The binder, a 66-residue minibinder, covers a mostly loop-built surface of thioredoxin from Paracandidimonas soli, where a tryptophan and other hydrophobic residues lie beside a run of acidic side chains.

Target: MPFFDATERTDRLSLHLTQHPGSPIVACYCAAWCNTCAGYRKDFERLSQDWPDHAFVWIDIEERPELLGDEDIENFPTLLLQNADKTLFFGILQPHIQHLQGLLQRGEALAPVSSAPRLRDWLSEA

Starting binder: QVSIEELDEIFYDLFMENGLTEEDYEEFVRRIRRLVGGHTEFEEKSVEYFVERARRFIRRLKEARQ

All structures and effects here come from computation, not measurement.

Initially, the binder's Leu35 rests against target residues Ile73 to Phe76, while its Val36, His39, Phe42 and Phe50 surround target Trp33. Its third helix runs along the acidic stretch, setting Tyr49 against target Ile61 and Glu62. Each mutant is compared with the baseline, the best design so far, and its mutations are kept only where stated.

## Mutant 1

When E43D+F50H+R60K is introduced, predicted binding is essentially unchanged. Binder position 50 trades contact with target Trp33 for a hydrogen bond to Glu62. Lys60 keeps the salt bridge to target Asp72 but loses the hydrogen bond to Asp70's backbone. Loop residue Asp43 sits near the like-charged target Glu62.

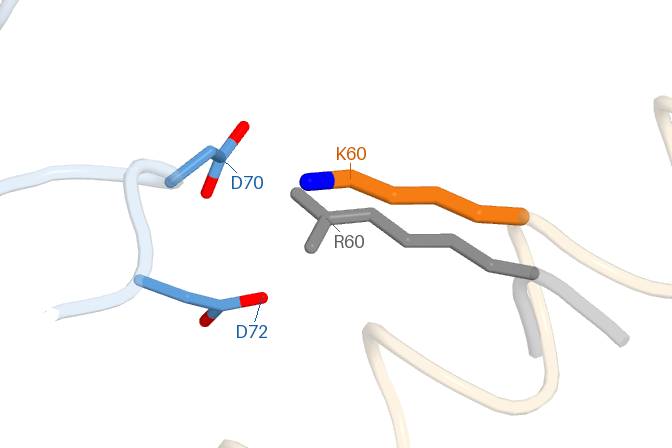
R60K beside target Asp70 and Asp72, with the old side chain gray, the new one orange and target residues blue. Dashes in these pictures mark polar contacts in a single prediction; the description keeps to bonds found in a majority of the models.

## Mutant 2

With L35A+H39N+R59F, the computed verdict is severe impairment, and no reliable pose emerges. Alanine is probably too small to replace Leu35 against the target's Ile73 to Phe76 loop, though the binder also gives up His39, a partner of target Trp33.

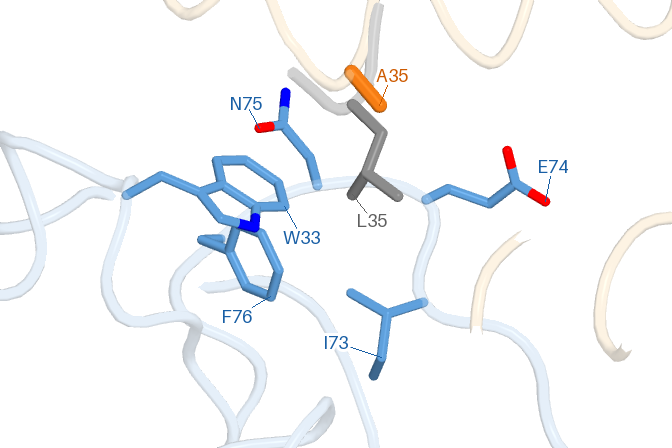
L35A overlaid on the baseline pose, with target Trp33 and Ile73 to Phe76.

## Mutant 3

Computationally, the binder carrying R31N+F50W+R53Q compares very unfavorably with the baseline and cannot be placed confidently. Both arginines that paired with target Glu74 are gone, and a bulkier ring at position 50 may crowd target Trp33.

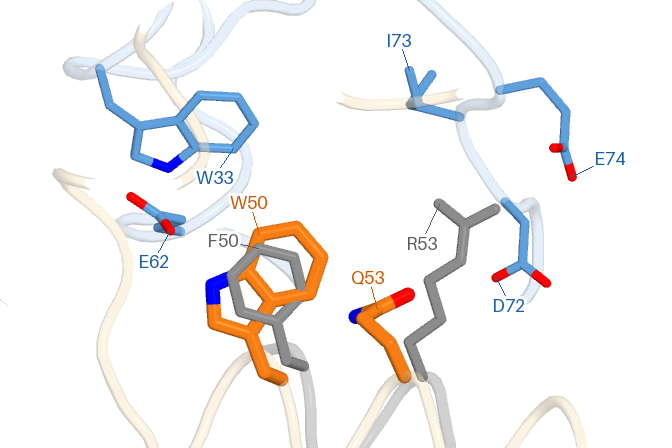
R53Q and F50W overlaid on the baseline pose, with target Trp33, Glu62 and Asp72 to Glu74.

## Mutant 4

The L35A+S46P+R56L mutant shows far poorer predicted binding, with no dependable pose. Besides shrinking Leu35 again, it removes the side chains that bonded to target Glu62 and Asp72. Proline may also distort the binder's third helix.

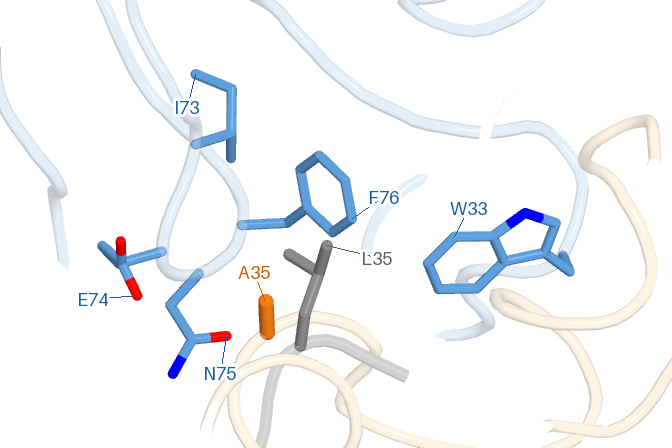
L35A overlaid on the baseline pose, near target Trp33 and Ile73 to Phe76.

## Mutant 5

With Q1N+I32V+E43D in place, the binder is predicted to outperform the baseline, and it becomes the new one. The contacts do not explain why. Binder positions 1 and 32 make no lasting contact with the target, Asp43 approaches target Glu62, and Phe42 loses touch with target Trp33.

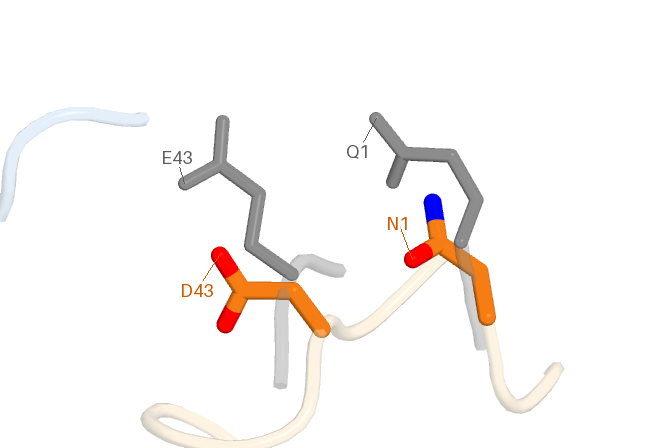
E43D and Q1N, with no target residue close enough to draw.

## Mutant 6

Introducing L35M+K45N+R53H greatly weakens modelled binding and leaves the pose uncertain. Methionine is hydrophobic but lacks leucine's branched shape. The other mutations remove salt bridges to target Glu63 and Glu74, so either shape or charge could be responsible.

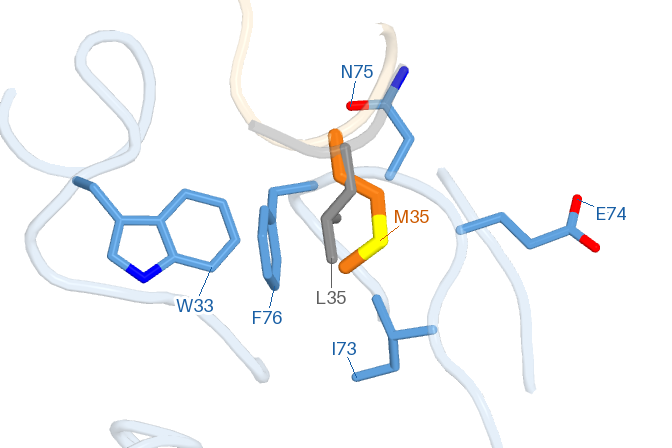
L35M with target Trp33 and Ile73 to Phe76.

## Mutant 7

If R31W+L35N+H39N+R53Q is introduced, the forecast is heavy impairment, without a credible pose. Polar asparagine seems a poor substitute where the binder's Leu35 met target Ile73 and Phe76. Both arginine partners of target Glu74 also disappear, as does the histidine beside target Trp33.

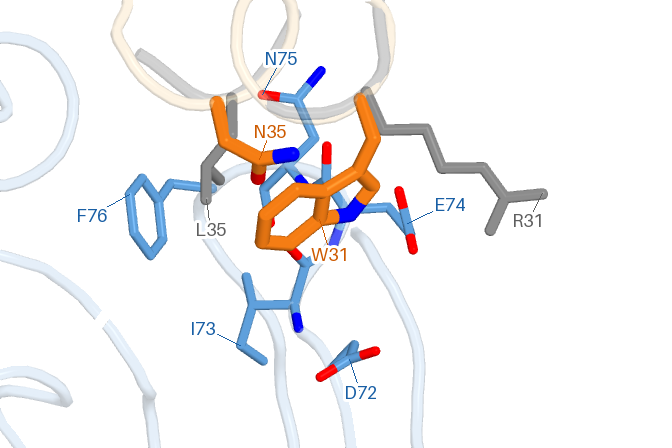
L35N and R31W overlaid on the baseline pose, with target Asp72 to Phe76.

## Mutant 8

In the calculations, R34Q+Y49R+R56N+R60K fares much worse than the baseline and finds no convincing placement. Arginine might seem suited to an acidic surface, but the binder's Tyr49 supplied a ring against target Ile61 and Glu62. Arg56's salt bridge to target Asp72 goes too.

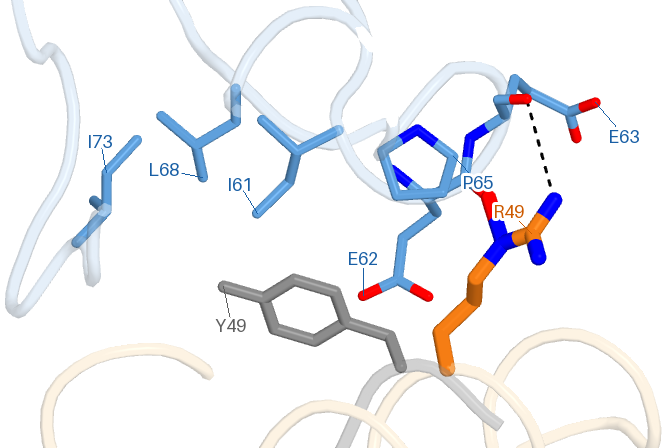
Y49R with target Ile61 to Glu63, Pro65, Leu68 and Ile73.

## Mutant 9

The S46D+Y49D+R53A+R60Q mutant shows poorer predicted binding. It docks differently, with binder Asp46 pairing with target Arg9 and Arg12, and Asp49 touching target Leu15. Adding acids while removing arginines plausibly makes the original acidic site repulsive.

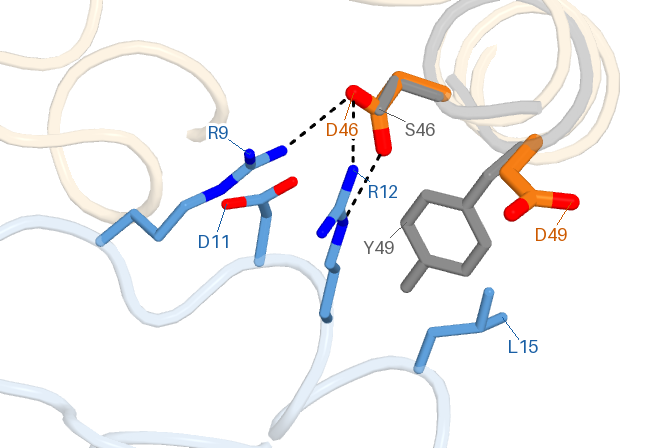
S46D and Y49D with the baseline binder superposed, near target Arg9, Asp11, Arg12 and Leu15.

## Mutant 10

With E26R+F50H+R53S in place, the binder matches the baseline in predicted binding. Ser53 only grazes target Asp72, giving up arginine's bonds to Ile73 and Glu74, while His50 leaves target Trp33. Binder Tyr49 gains contact with target Leu68, and Arg26 stays clear of the target. Arg53 looks dispensable despite its rich contacts.

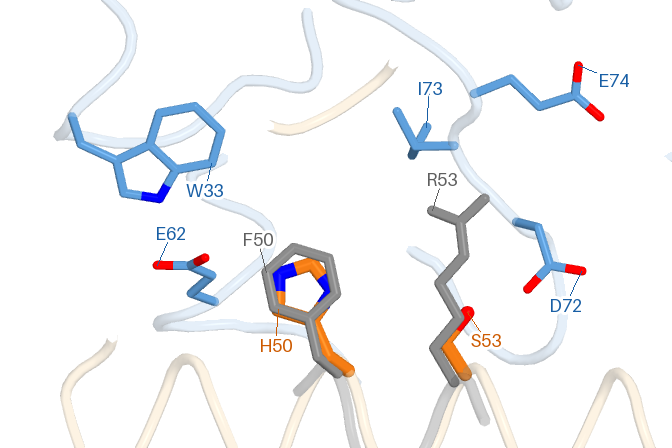
R53S and F50H with target Trp33, Glu62 and Asp72 to Glu74.

## Mutant 11

When R34A+L35H+K45Q+Y49R is introduced, predicted binding drops sharply and no pose is trustworthy. The binder's Leu35 and Tyr49 both give way to more polar residues, likely spoiling their packing, and its salt bridge from Lys45 to target Glu63 is removed.

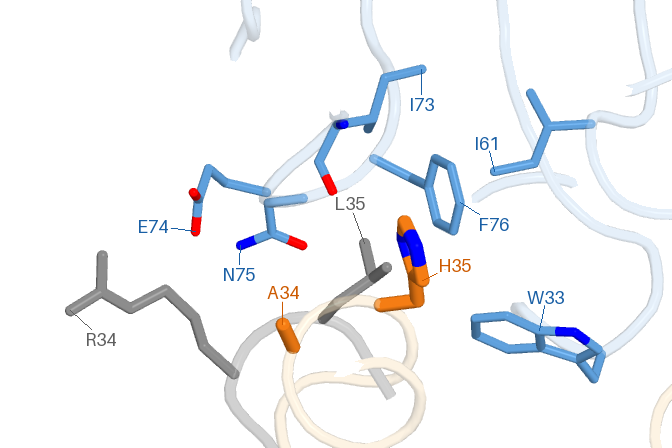
L35H and R34A with target Trp33, Ile61 and Ile73 to Phe76.

## Mutant 12

For L14I+E26R+F50H+R60K, the computed verdict is improvement, making this the baseline. Binder His50 hydrogen-bonds to target Glu62, and Lys60 holds the backbone of target Asp70. Arg53 switches its salt bridge from target Glu74 to Asp72, which Arg56 and Lys60 release. Ile14 and Arg26 lie off the interface. All but L14I appeared earlier in neutral mutants, but no mutation is isolated as the cause.

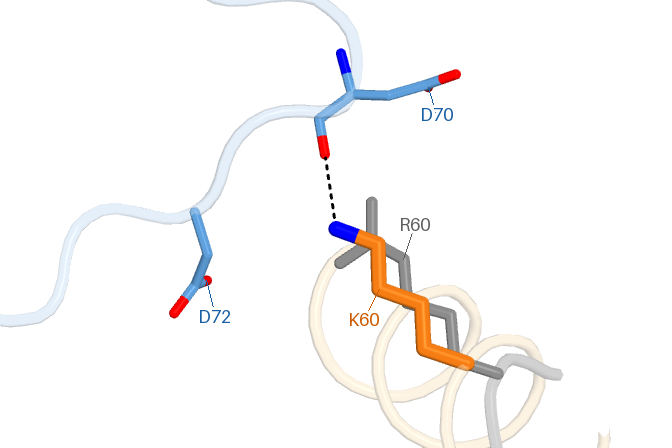
R60K with target Asp70 and Asp72.

## Mutant 13

Computationally, the binder carrying F15M+E48R+R53M compares favorably with the baseline and replaces it. Met53 merely brushes target Ile73, but binder Arg56 regains target Asp72 and Tyr49 reaches target Leu68, as it did with Ser53. Removing Arg53 may let its neighbors settle. Met15 and Arg48 make no stable target contact, though Arg48 could complement the surface's negative charge from a distance.

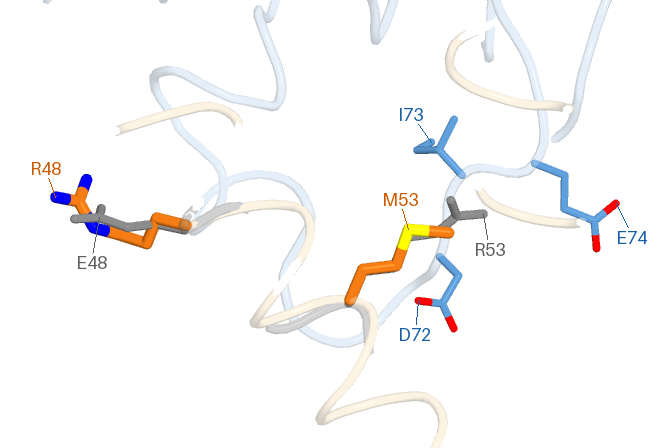
R53M and E48R with target Asp72, Ile73 and Glu74.

## Mutant 14

The L35S+H39Y+K45R mutant shows much poorer modelled binding, and its position is unresolved. K45R preserves the charge facing target Glu63, so likelier causes are the small, polar serine facing target Ile73 and Phe76 or the larger ring beside target Trp33.

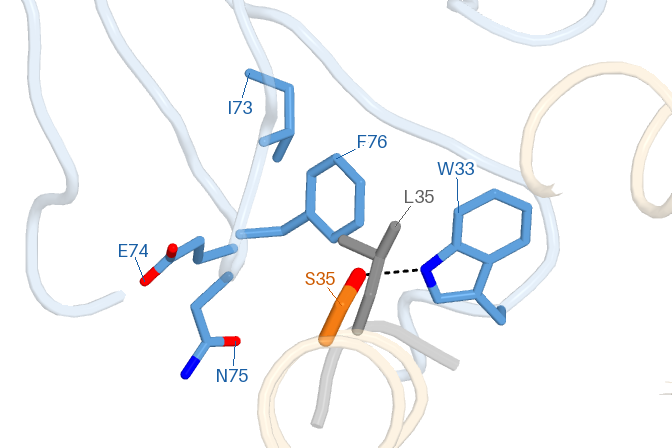
L35S with target Trp33 and Ile73 to Phe76.

## Mutant 15

With L35F+Y49N+K60R in place, the binder is expected to underperform badly, and it has no secure pose. Phenylalanine may be too large for Leu35's spot, while asparagine cannot match Tyr49's reach across target Ile61, Glu62 and Leu68.

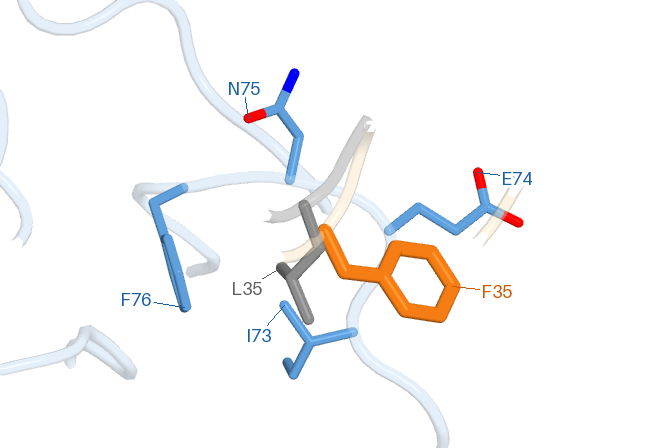
L35F overlaid on the baseline pose, with target Ile73 to Phe76.

## Mutant 16

When V2I+G38P+Y49F+K60R is introduced, predicted binding is greatly weakened. Binder Phe49 still meets target Ile61 and Glu62 but exchanges Leu68 for Pro65. Arg60 keeps the lysine's bonds, while Arg56 leaves target Asp72 for the backbone of Gly69 and Glu71. Ile2 and Pro38 stay off the target, though proline could strain the binder's loop.

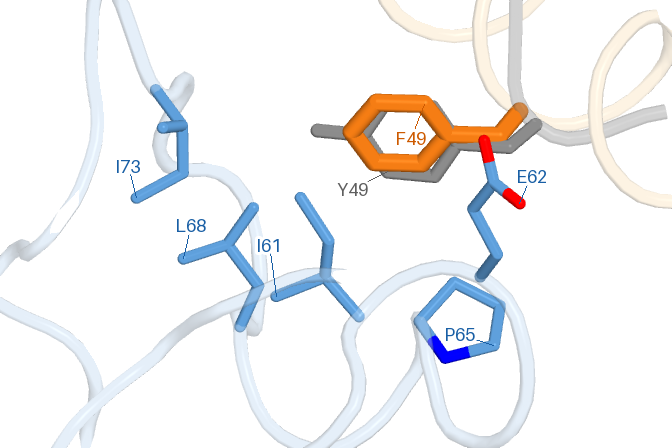
Y49F with target Ile61, Glu62, Pro65, Leu68 and Ile73.

## Mutant 17

If N1M+M15F+H50F is introduced, the prediction is essentially no change. Binder Phe50 returns to target Trp33, replacing a histidine that by now only skimmed target Glu62, and positions 1 and 15 remain outside the interface. Position 50 apparently accepts either ring.

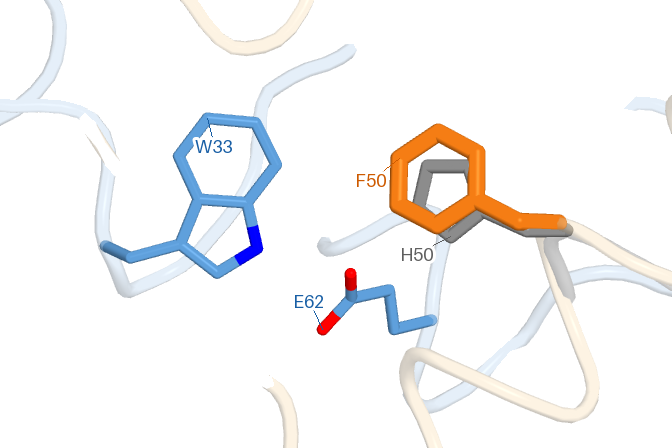
H50F with target Trp33 and Glu62.

## Mutant 18

In the model, R34E+V36R+Y49V compares very poorly with the baseline, and the pose moves. Binder Val49 no longer reaches target Leu68, and Leu35 slips from target Ile73 and Asn75 toward Cys34. Arg36 still touches target Trp33, but its length and charge may contribute to the displacement, as may the acid at binder position 34.

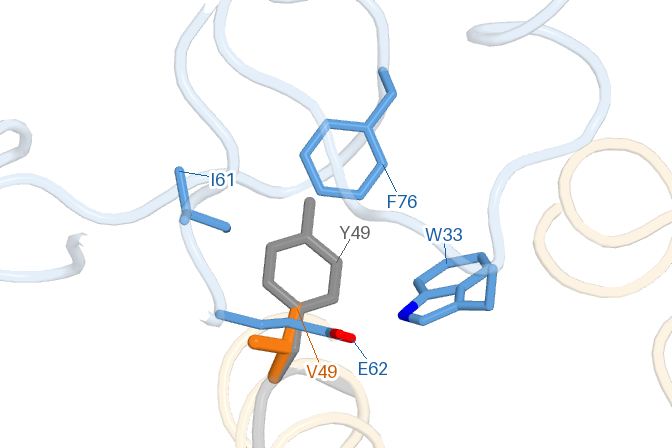
Y49V with the baseline binder superposed, near target Trp33, Ile61, Glu62 and Phe76.

## Mutant 19

The V32F+Y49F+K60R+K62R mutant shows far poorer predicted binding. As in mutant 16, binder Phe49 swaps target Leu68 for Pro65, and Arg56 abandons target Asp72. Arg59 also loses target Asp70, while Phe32 and Arg62 make no lasting target contact. Since Arg60 served in earlier baselines, suspicion falls on losing tyrosine's hydroxyl, although Y49F is never tested alone.

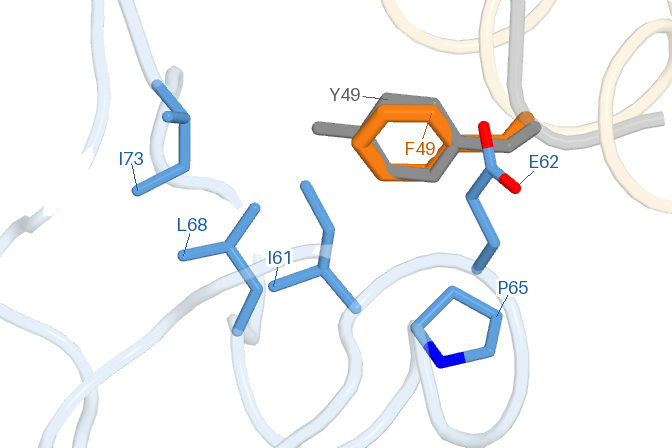
Y49F beside target Ile61, Glu62, Pro65, Leu68 and Ile73.

## What the target wants

The best design is mutant 13, which accumulates the mutations of mutants 5, 12 and 13. It has a confidently modelled interface and is predicted to bind far better than the start.

Final binder: NVSIEELDEIFYDIMMENGLTEEDYREFVRRVRRLVGGHTEFDEKSVRYHVEMARRFIRKLKEARQ

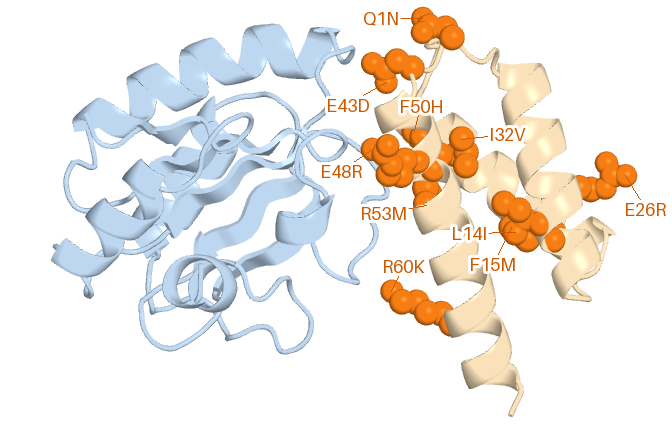
The final complex, with the target pale blue, the binder pale orange and side chains that differ from the start as orange spheres.

The predictions favor leucine at binder position 35, against target Ile73, Asn75 and Phe76, and tyrosine at 49, against target Ile61, Glu62 and Leu68. Every mutant replacing either fares worse, even with similar side chains, though other mutations always come along.

Around these, the preferred design keeps Val36 and His39 against target Trp33, and a small hydrogen-bonding Ser46 at target Glu62. Positive side chains line the acidic stretch, with Lys45 at target Glu63, and Arg56, Arg59 and Lys60 at target Asp70 and Asp72. Position 50 tolerates histidine or phenylalanine, and 53 needs no charge.

The predictions argue against resizing the side chains at 35 and 49 or making them more polar. More tentatively, they disfavor acids on the third helix's binding face and prolines near the interface.